# Reading a nanobody interface with a YchJ-like protein

The target is a bacterial YchJ-like middle NTF2-like domain-containing protein.

Target sequence: MTESTQKINCPCNPKKLFSDCCEPYLTGKQKPSTPEALMRSRYTAYTLANIDYIQKTMRKKAAENYDPIGAAKWASSVKWLGLTVVEAPAPKNNSGTVTFFAQFFENNTRQEIVEKSLFEKIDGTWFYVGTCPGEKR

Starting nanobody, numbered sequentially rather than by an antibody scheme: QVQLQESGGGLVQAGGSLRLSCTTSGFTSNIIYYSWFRQAPGEEREFVGRIKSTKGETRYADSVKGRFTISRDNAKNTFYLQMNSLKTEDTAVYYCAAFEAFSGTTYWGQGTQVTVSS

A model of the two together, with the target as the first chain:
Amino acid sequence: MTESTQKINCPCNPKKLFSDCCEPYLTGKQKPSTPEALMRSRYTAYTLANIDYIQKTMRKKAAENYDPIGAAKWASSVKWLGLTVVEAPAPKNNSGTVTFFAQFFENNTRQEIVEKSLFEKIDGTWFYVGTCPGEKR
Amino acid sequence: QVQLQESGGGLVQAGGSLRLSCTTSGFTSNIIYYSWFRQAPGEEREFVGRIKSTKGETRYADSVKGRFTISRDNAKNTFYLQMNSLKTEDTAVYYCAAFEAFSGTTYWGQGTQVTVSS
Repeated sequence: MTESTQKINCPCNPKKLFSDCCEPYLTGKQKPSTPEALMRSRYTAYTLANIDYIQKTMRKKAAENYDPIGAAKWASSVKWLGLTVVEAPAPKNNSGTVTFFAQFFENNTRQEIVEKSLFEKIDGTWFYVGTCPGEKR
Repeated sequence: QVQLQESGGGLVQAGGSLRLSCTTSGFTSNIIYYSWFRQAPGEEREFVGRIKSTKGETRYADSVKGRFTISRDNAKNTFYLQMNSLKTEDTAVYYCAAFEAFSGTTYWGQGTQVTVSS
């Protein structure tokens, strides 16, 4: 047991071990208790091409428009460079948001995504439900 | 909201050319693919081609390689499908689409009819 080398940093936060951060969420041992924890776990799932977790963690409009074939192709075609959470205010009732950006390589080109994600708590569980379009900058 | 609208469809004779346009609005920087699909009556929707939002790399279905070209005009928030050497089997409703990273969402246009007569 002590010779286990599973001391891998979490893809969503290099200051935490995967086992202490997103792994319990991805394995289903725990549910994310905040929108930020859920968002970080979905980022980590993308870095591992765990498309099943992405699908399981969404509801409403996001789930209706989900493209599992497109998501799988994209996840397998990129090399992730990091995640920065810009803003994750305390949730209000059953609603929350997280603003983040993530960087990745695709075909040797550095790229970045910026998103304000919308989350809802349904029956005690947080789900991704969409994005805020029309980001100003 | 994210919206896509196709235009430029119509009737064309085999061997002819047609250019479709897709005007986009409400998009964030998270769209990574702009795509064209088509659906003939009684058939499943079929991939035609895509262009990456950055760098402009394109990919096409084998059935259209060498005949169809996708391009973008970022200043007009528009991407295009140039269709050359059209065949009757290219007859279909053509849809434009945009794939949003991280959410895994694809947004669809309403479609425009292309009819290739012999």

None of these binders has been made or assayed, so every structure and outcome is a prediction.

## CDR3 and CDR1 along the target's helices

What does glutamine in place of Thr106 do in the binder's CDR3?

The mutant scores below the starting sequence, which remains the working design. Thr106 makes a backbone-to-backbone hydrogen bond with target Asn65, and it both hydrogen-bonds to and rests against target Asp67. The mutant cannot be placed reliably on the target, so its contacts are unknown. Glutamine may simply be too long for such a close approach.

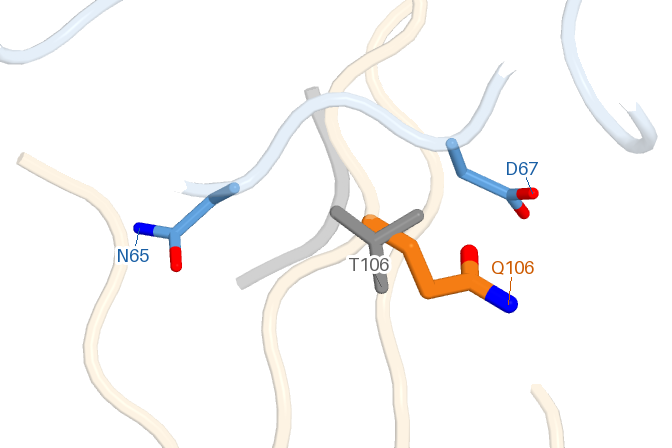
Glutamine (orange) in place of binder Thr106 (gray), with target Asn65 and Asp67 in blue. Here and below, any dashes link polar atoms that lie close in one sampled model; only those that persist from model to model count as bonds in the text.

How does tryptophan in place of Tyr33, in CDR1, compare?

This mutant is expected to be a stronger binder, and Trp33 enters the working design. Tyrosine hydrogen-bonds to target Glu106, whereas tryptophan lies against Trp74 on a target helix. Elsewhere, binder Asn30 loses its hydrogen bond to target Glu115, and binder Lys52 stops packing against Glu106. Contact between two large aromatic side chains plausibly buries enough nonpolar surface to outweigh these losses.

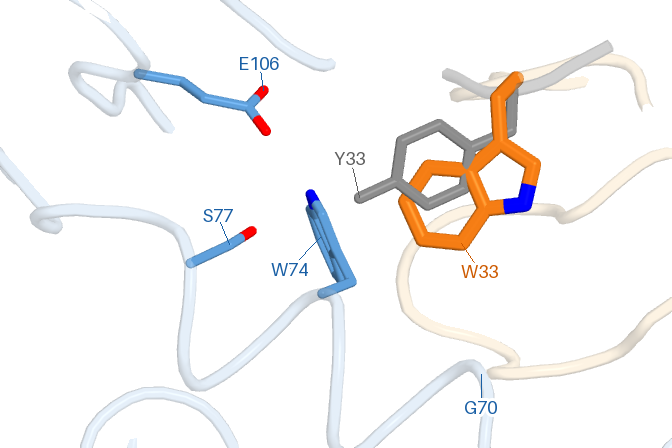
Tryptophan in place of binder Tyr33, with target Gly70, Trp74, Ser77 and Glu106.

What happens with asparagine in place of Thr106 in CDR3?

The replacement is expected to hurt, so threonine stays. Asparagine preserves the hydrogen bonds to target Asn65 and Asp67 but no longer packs against Asp67. This suggests that the position depends on a close fit as well as on polar partners.

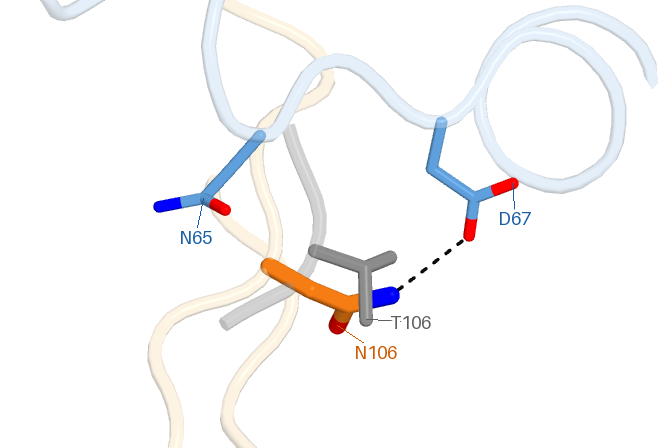
Asparagine in place of binder Thr106, with target Asn65 and Asp67.

How does CDR3 respond to leucine in place of Gly104?

The mutant is far inferior by the score and is set aside. In the working design, the backbone of Gly104 hydrogen-bonds to target Tyr46 and to the backbone of target Asp67. With leucine, no dependable arrangement of the complex emerges. Glycine needs little room and can adopt backbone angles that other residues resist, and either property could matter here.

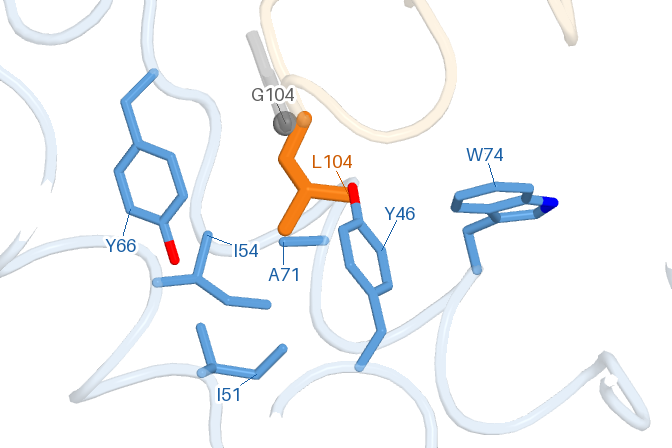
Leucine in place of binder Gly104, with target residues including Tyr46, Ile54, Tyr66 and Trp74.

What is the effect of tyrosine in place of Phe99, also in CDR3?

It is predicted to be strongly deleterious, and phenylalanine is retained. Phe99 lies across target Gly70, Ala71 and Trp74, a largely nonpolar helical surface. Tyrosine adds only a hydroxyl, yet the mutant's position on the target becomes uncertain. That polar group may be costly to bury or hard to fit.

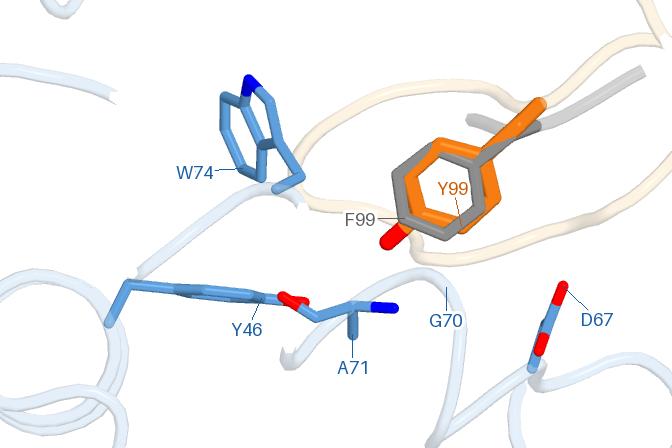
Tyrosine in place of binder Phe99, with target Tyr46, Asp67, Gly70, Ala71 and Trp74.

## The CDR2 edge and the aromatic core

What does valine in place of Thr54 do in CDR2?

The mutant scores above the working design, so Val54 is carried forward with Trp33. Threonine's hydrogen bond to target Gln111 gives way to packing against both Thr109 and Gln111 on a target strand. Valine has nearly the same shape, with a methyl where threonine has a hydroxyl. This spot therefore seems to reward nonpolar contact, even though both target residues are polar.

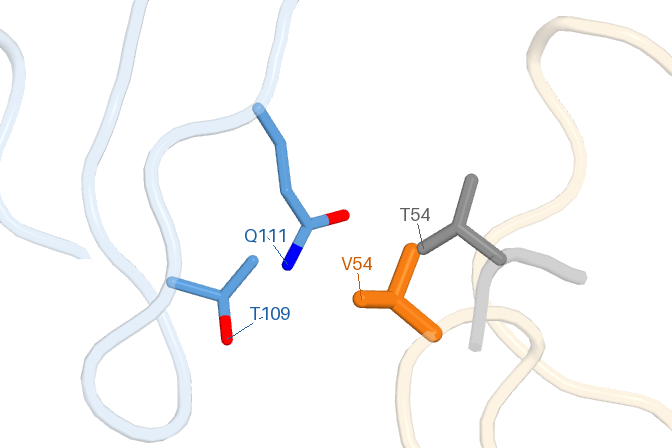
Valine in place of binder Thr54, with target Thr109 and Gln111.

How does methionine in place of Trp33 fare in CDR1?

A much weaker binder is expected, and Trp33 stays. In the working design, the tryptophan now covers target Gly70, Lys73 and Trp74, while methionine finds no lasting contact with the target. Hydrophobic character alone appears insufficient, probably because a thin, flexible chain cannot cover the helix as a broad ring does.

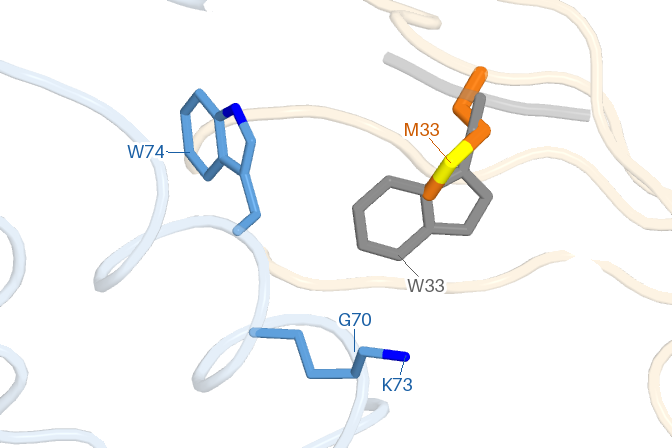
Methionine in place of binder Trp33, with target Gly70, Lys73 and Trp74.

What about leucine in place of Phe102, in the middle of CDR3?

This mutant scores far below the working design and is dropped. Phe102 sits among target Met39, Arg42, Tyr43 and Tyr46 on a helix and target Phe100 and Ile113 on strands. Its backbone also hydrogen-bonds to Arg42 and Tyr46. The leucine complex is too uncertain to interpret, but a smaller, nonaromatic side chain would probably leave part of this pocket unfilled.

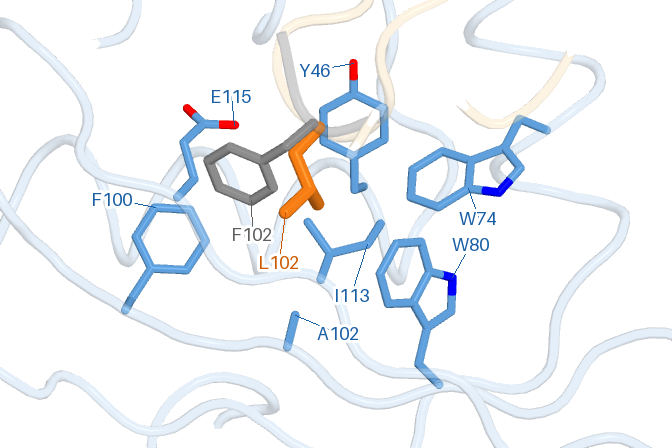
Leucine in place of binder Phe102, with target residues including Tyr46, Trp74, Phe100 and Ile113.

With Val54 now present, what does tyrosine in place of Phe99 do?

Again the replacement is expected to hurt greatly, and it is not kept. This time the contacts can be read. Like phenylalanine in this design, tyrosine touches target Asp67, Gly70 and Ala71, and it adds a hydrogen bond to the Ala71 backbone, but it loses target Trp74.

Nearby, binder Phe102 gains contact with Trp74 while losing target Met39, and binder Gly104 loses its hydrogen bond to target Tyr46. Accommodating the hydroxyl seems to unsettle CDR3 at a cost that the new bond cannot repay.

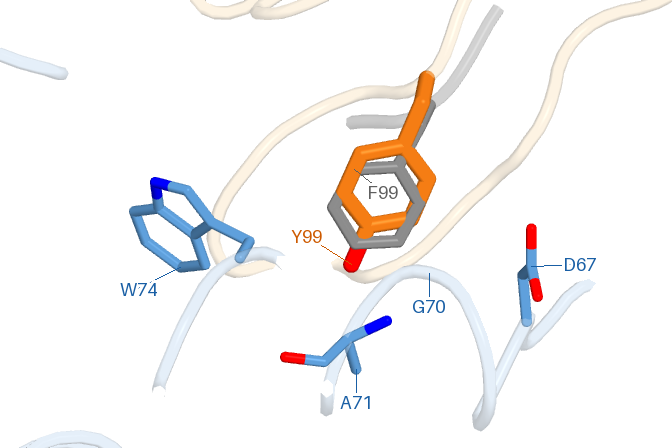
Tyrosine in place of binder Phe99, with target Asp67, Gly70, Ala71 and Trp74.

What follows from glycine in place of Val54 in CDR2?

By the score, the mutant is inferior, so valine remains. Glycine has no side chain to lay against target Thr109 and Gln111, and it makes no consistent contact of its own. Binder Phe102 also loses its packing against target Arg42. Together with the threonine result, this points to a benefit from nonpolar bulk at position 54.

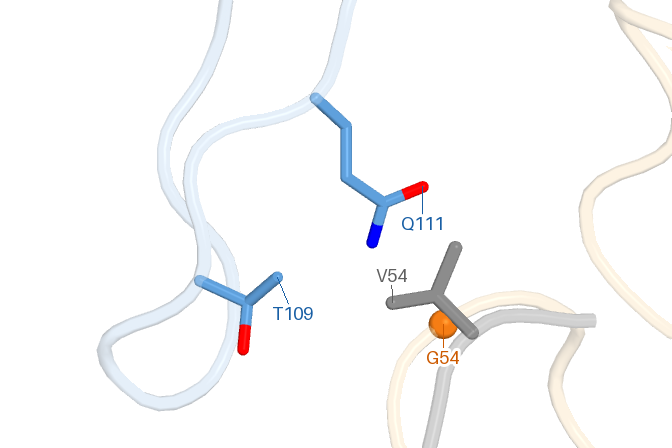
Glycine in place of binder Val54, with target Thr109 and Gln111.

## The patches around target Asn65 and Pro133

How does serine in place of Thr106 affect CDR3?

The replacement is predicted to be neutral, and the working design keeps threonine. Serine reproduces the hydrogen bonds to target Asn65 and Asp67 as well as the packing against Asp67, while binder Thr105 picks up contact with target Ala62. Given the glutamine and asparagine results, a small hydroxyl-bearing side chain seems to suit this position, with the methyl group optional.

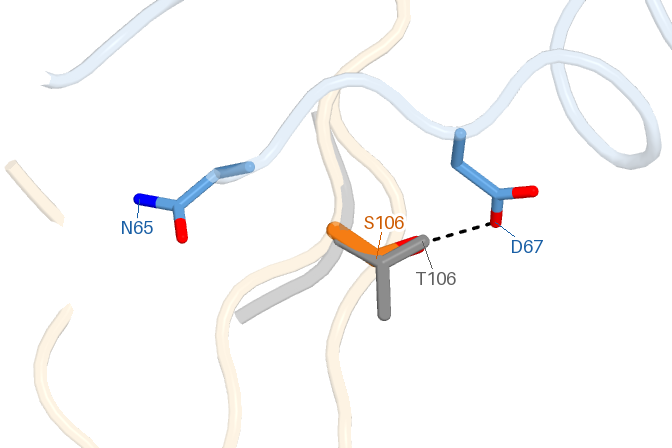
Serine in place of binder Thr106, with target Asn65 and Asp67.

What does isoleucine in place of Phe27 do in CDR1?

The mutant is expected to be a weaker binder and is not carried forward. Phe27 rests on Pro133 and Gly134 near the end of the target chain, whereas isoleucine has no stable contact with the target. Aromatic faces often pack well against proline, and the shorter, branched side chain may lack the reach or shape to do the same.

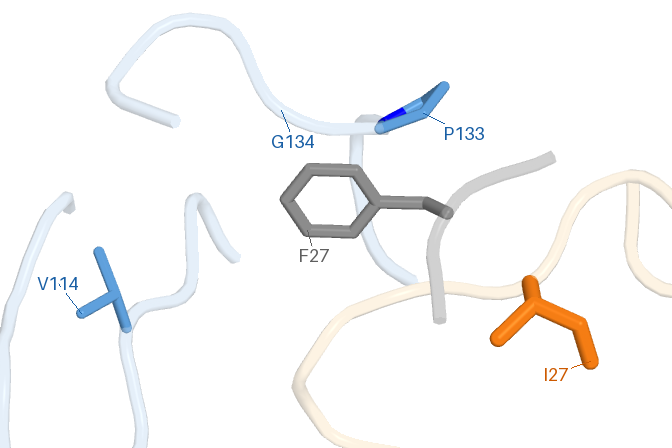
Isoleucine in place of binder Phe27, with target Val114, Pro133 and Gly134.

And serine in place of Thr105, in CDR3?

This mutant is far superior by the score, and Ser105 joins Trp33 and Val54 in the working design. Both threonine and serine lie against target Asn65, so the local contacts do not explain the size of the gain. Elsewhere, binder Tyr107 now meets Asn65, and binder Phe27 gains target Thr131 and Cys132. Removing a methyl group may let the nanobody settle more closely onto the target.

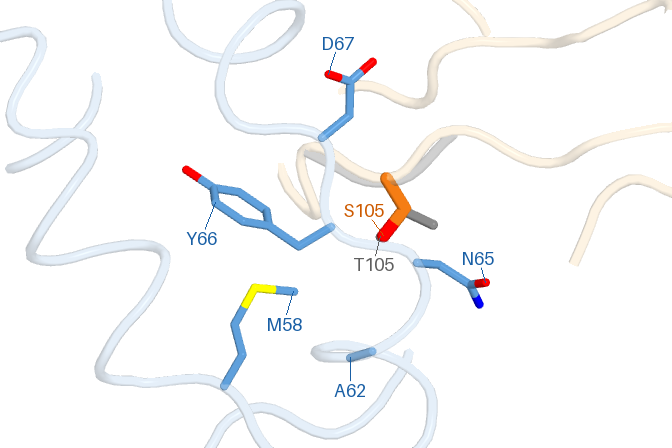
Serine in place of binder Thr105, with target Met58, Ala62, Asn65, Tyr66 and Asp67.

## The target's strands and the CDR3 backbone

What happens with serine in place of Lys55 in CDR2?

The mutant scores about level with the working design, which retains lysine. Lys55 hydrogen-bonds to target Thr109 and packs against it, while serine only grazes that residue. These contacts apparently add little, perhaps because holding a flexible lysine still offsets much of their value.

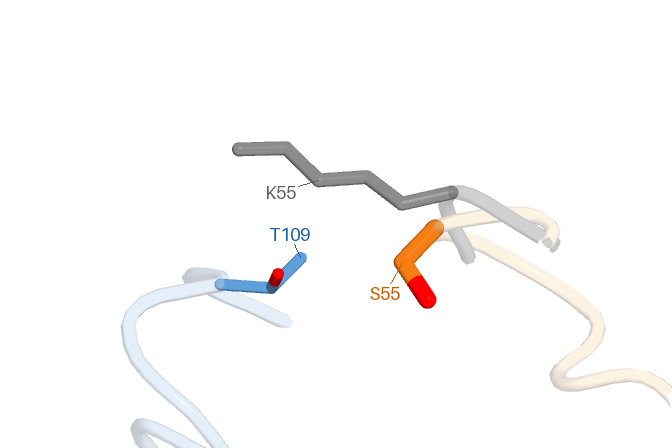
Serine in place of binder Lys55, with target Thr109.

How does CDR1 respond to isoleucine in place of Asn30?

The prediction is strongly deleterious, so asparagine stays. Both side chains touch target Ile113, but isoleucine cannot reproduce asparagine's hydrogen bond to the backbone of target Val114. Binder Phe27 also loses target Thr131, Cys132 and Pro133, while binder Thr28 gains a hydrogen bond to Thr131. One likely cost is leaving the strand's backbone without a polar partner.

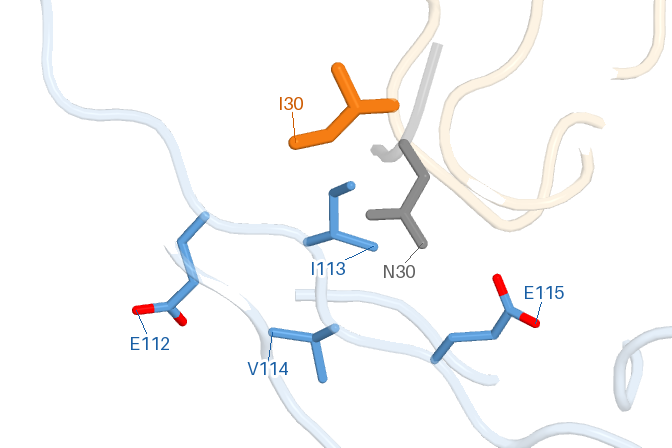
Isoleucine in place of binder Asn30, with target Glu112, Ile113, Val114 and Glu115.

What about arginine in place of Asn30?

This replacement is predicted to be neutral, leaving the working design unchanged. Arginine keeps the contact with target Ile113 and exchanges the Val114 hydrogen bond for bonds to target Gln111 and the backbone of target Glu112. Binder Phe27 again loses its contacts, but binder Thr28 hydrogen-bonds to target Thr131 and now also packs against Cys132 and Pro133.

Since both position 30 mutants disengage Phe27, that loss cannot account for their difference. Arginine's hydrogen bonds to the strand, the extra packing by Thr28, or both may provide the compensation.

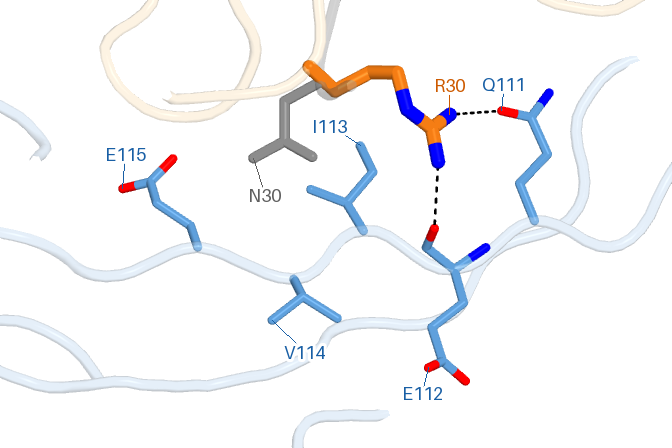
Arginine in place of binder Asn30, with the target stretch from Gln111 to Glu115.

What is the effect of glutamate in place of Gly104 in CDR3?

The mutant is expected to be a far weaker binder, and glycine remains. No trustworthy placement is found, so it is unclear what becomes of the backbone hydrogen bonds to target Tyr46 and Asp67. Charged glutamate and nonpolar leucine both score far below glycine, which suggests a limit on space or backbone shape rather than on polarity.

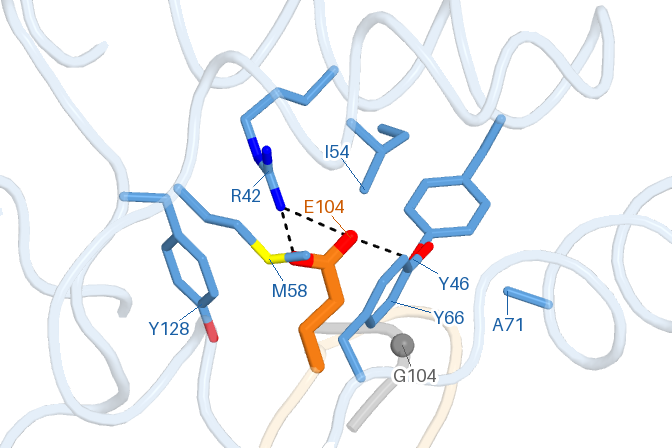
Glutamate in place of binder Gly104, with target residues including Arg42, Tyr46, Tyr66 and Tyr128.

## The interface as a whole

The highest-ranked design has tryptophan in place of Tyr33, valine in place of Thr54 and serine in place of Thr105. It scores far above the starting nanobody, and its interface is predicted with confidence.

Its sequence: QVQLQESGGGLVQAGGSLRLSCTTSGFTSNIIWYSWFRQAPGEEREFVGRIKSVKGETRYADSVKGRFTISRDNAKNTFYLQMNSLKTEDTAVYYCAAFEAFSGSTYWGQGTQVTVSS

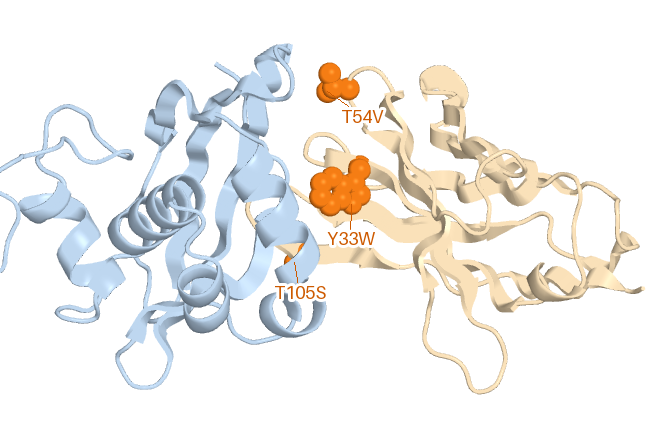
The whole final complex, with the target in pale blue, the binder in pale orange, and binder Trp33, Val54 and Ser105 as orange spheres.

The predictions favor a binder built around aromatic contacts. Binder Phe102 fills the pocket between the target's helix and strands, while Phe99 and Trp33, alongside Ile32 and Ala101, gather around target Trp74. Binder Phe27 covers a separate patch at target Pro133.

Following Phe102, they favor small residues that allow the CDR3 backbone to pair with target Asn65 and Asp67: glycine at 104, serine at 105, and threonine or serine at 106. Along the target's strands, binder position 30 does best with a hydrogen-bonding side chain such as asparagine or arginine, and position 54 with nonpolar valine. Position 55 accepts either lysine or serine.

The replacements to avoid, by these predictions, are those that remove the ring at 27, 33 or 102, add a hydroxyl at 99, or put bulk at 104. Amide side chains at 106, glycine at 54 and nonpolar isoleucine at 30 are also expected to weaken binding.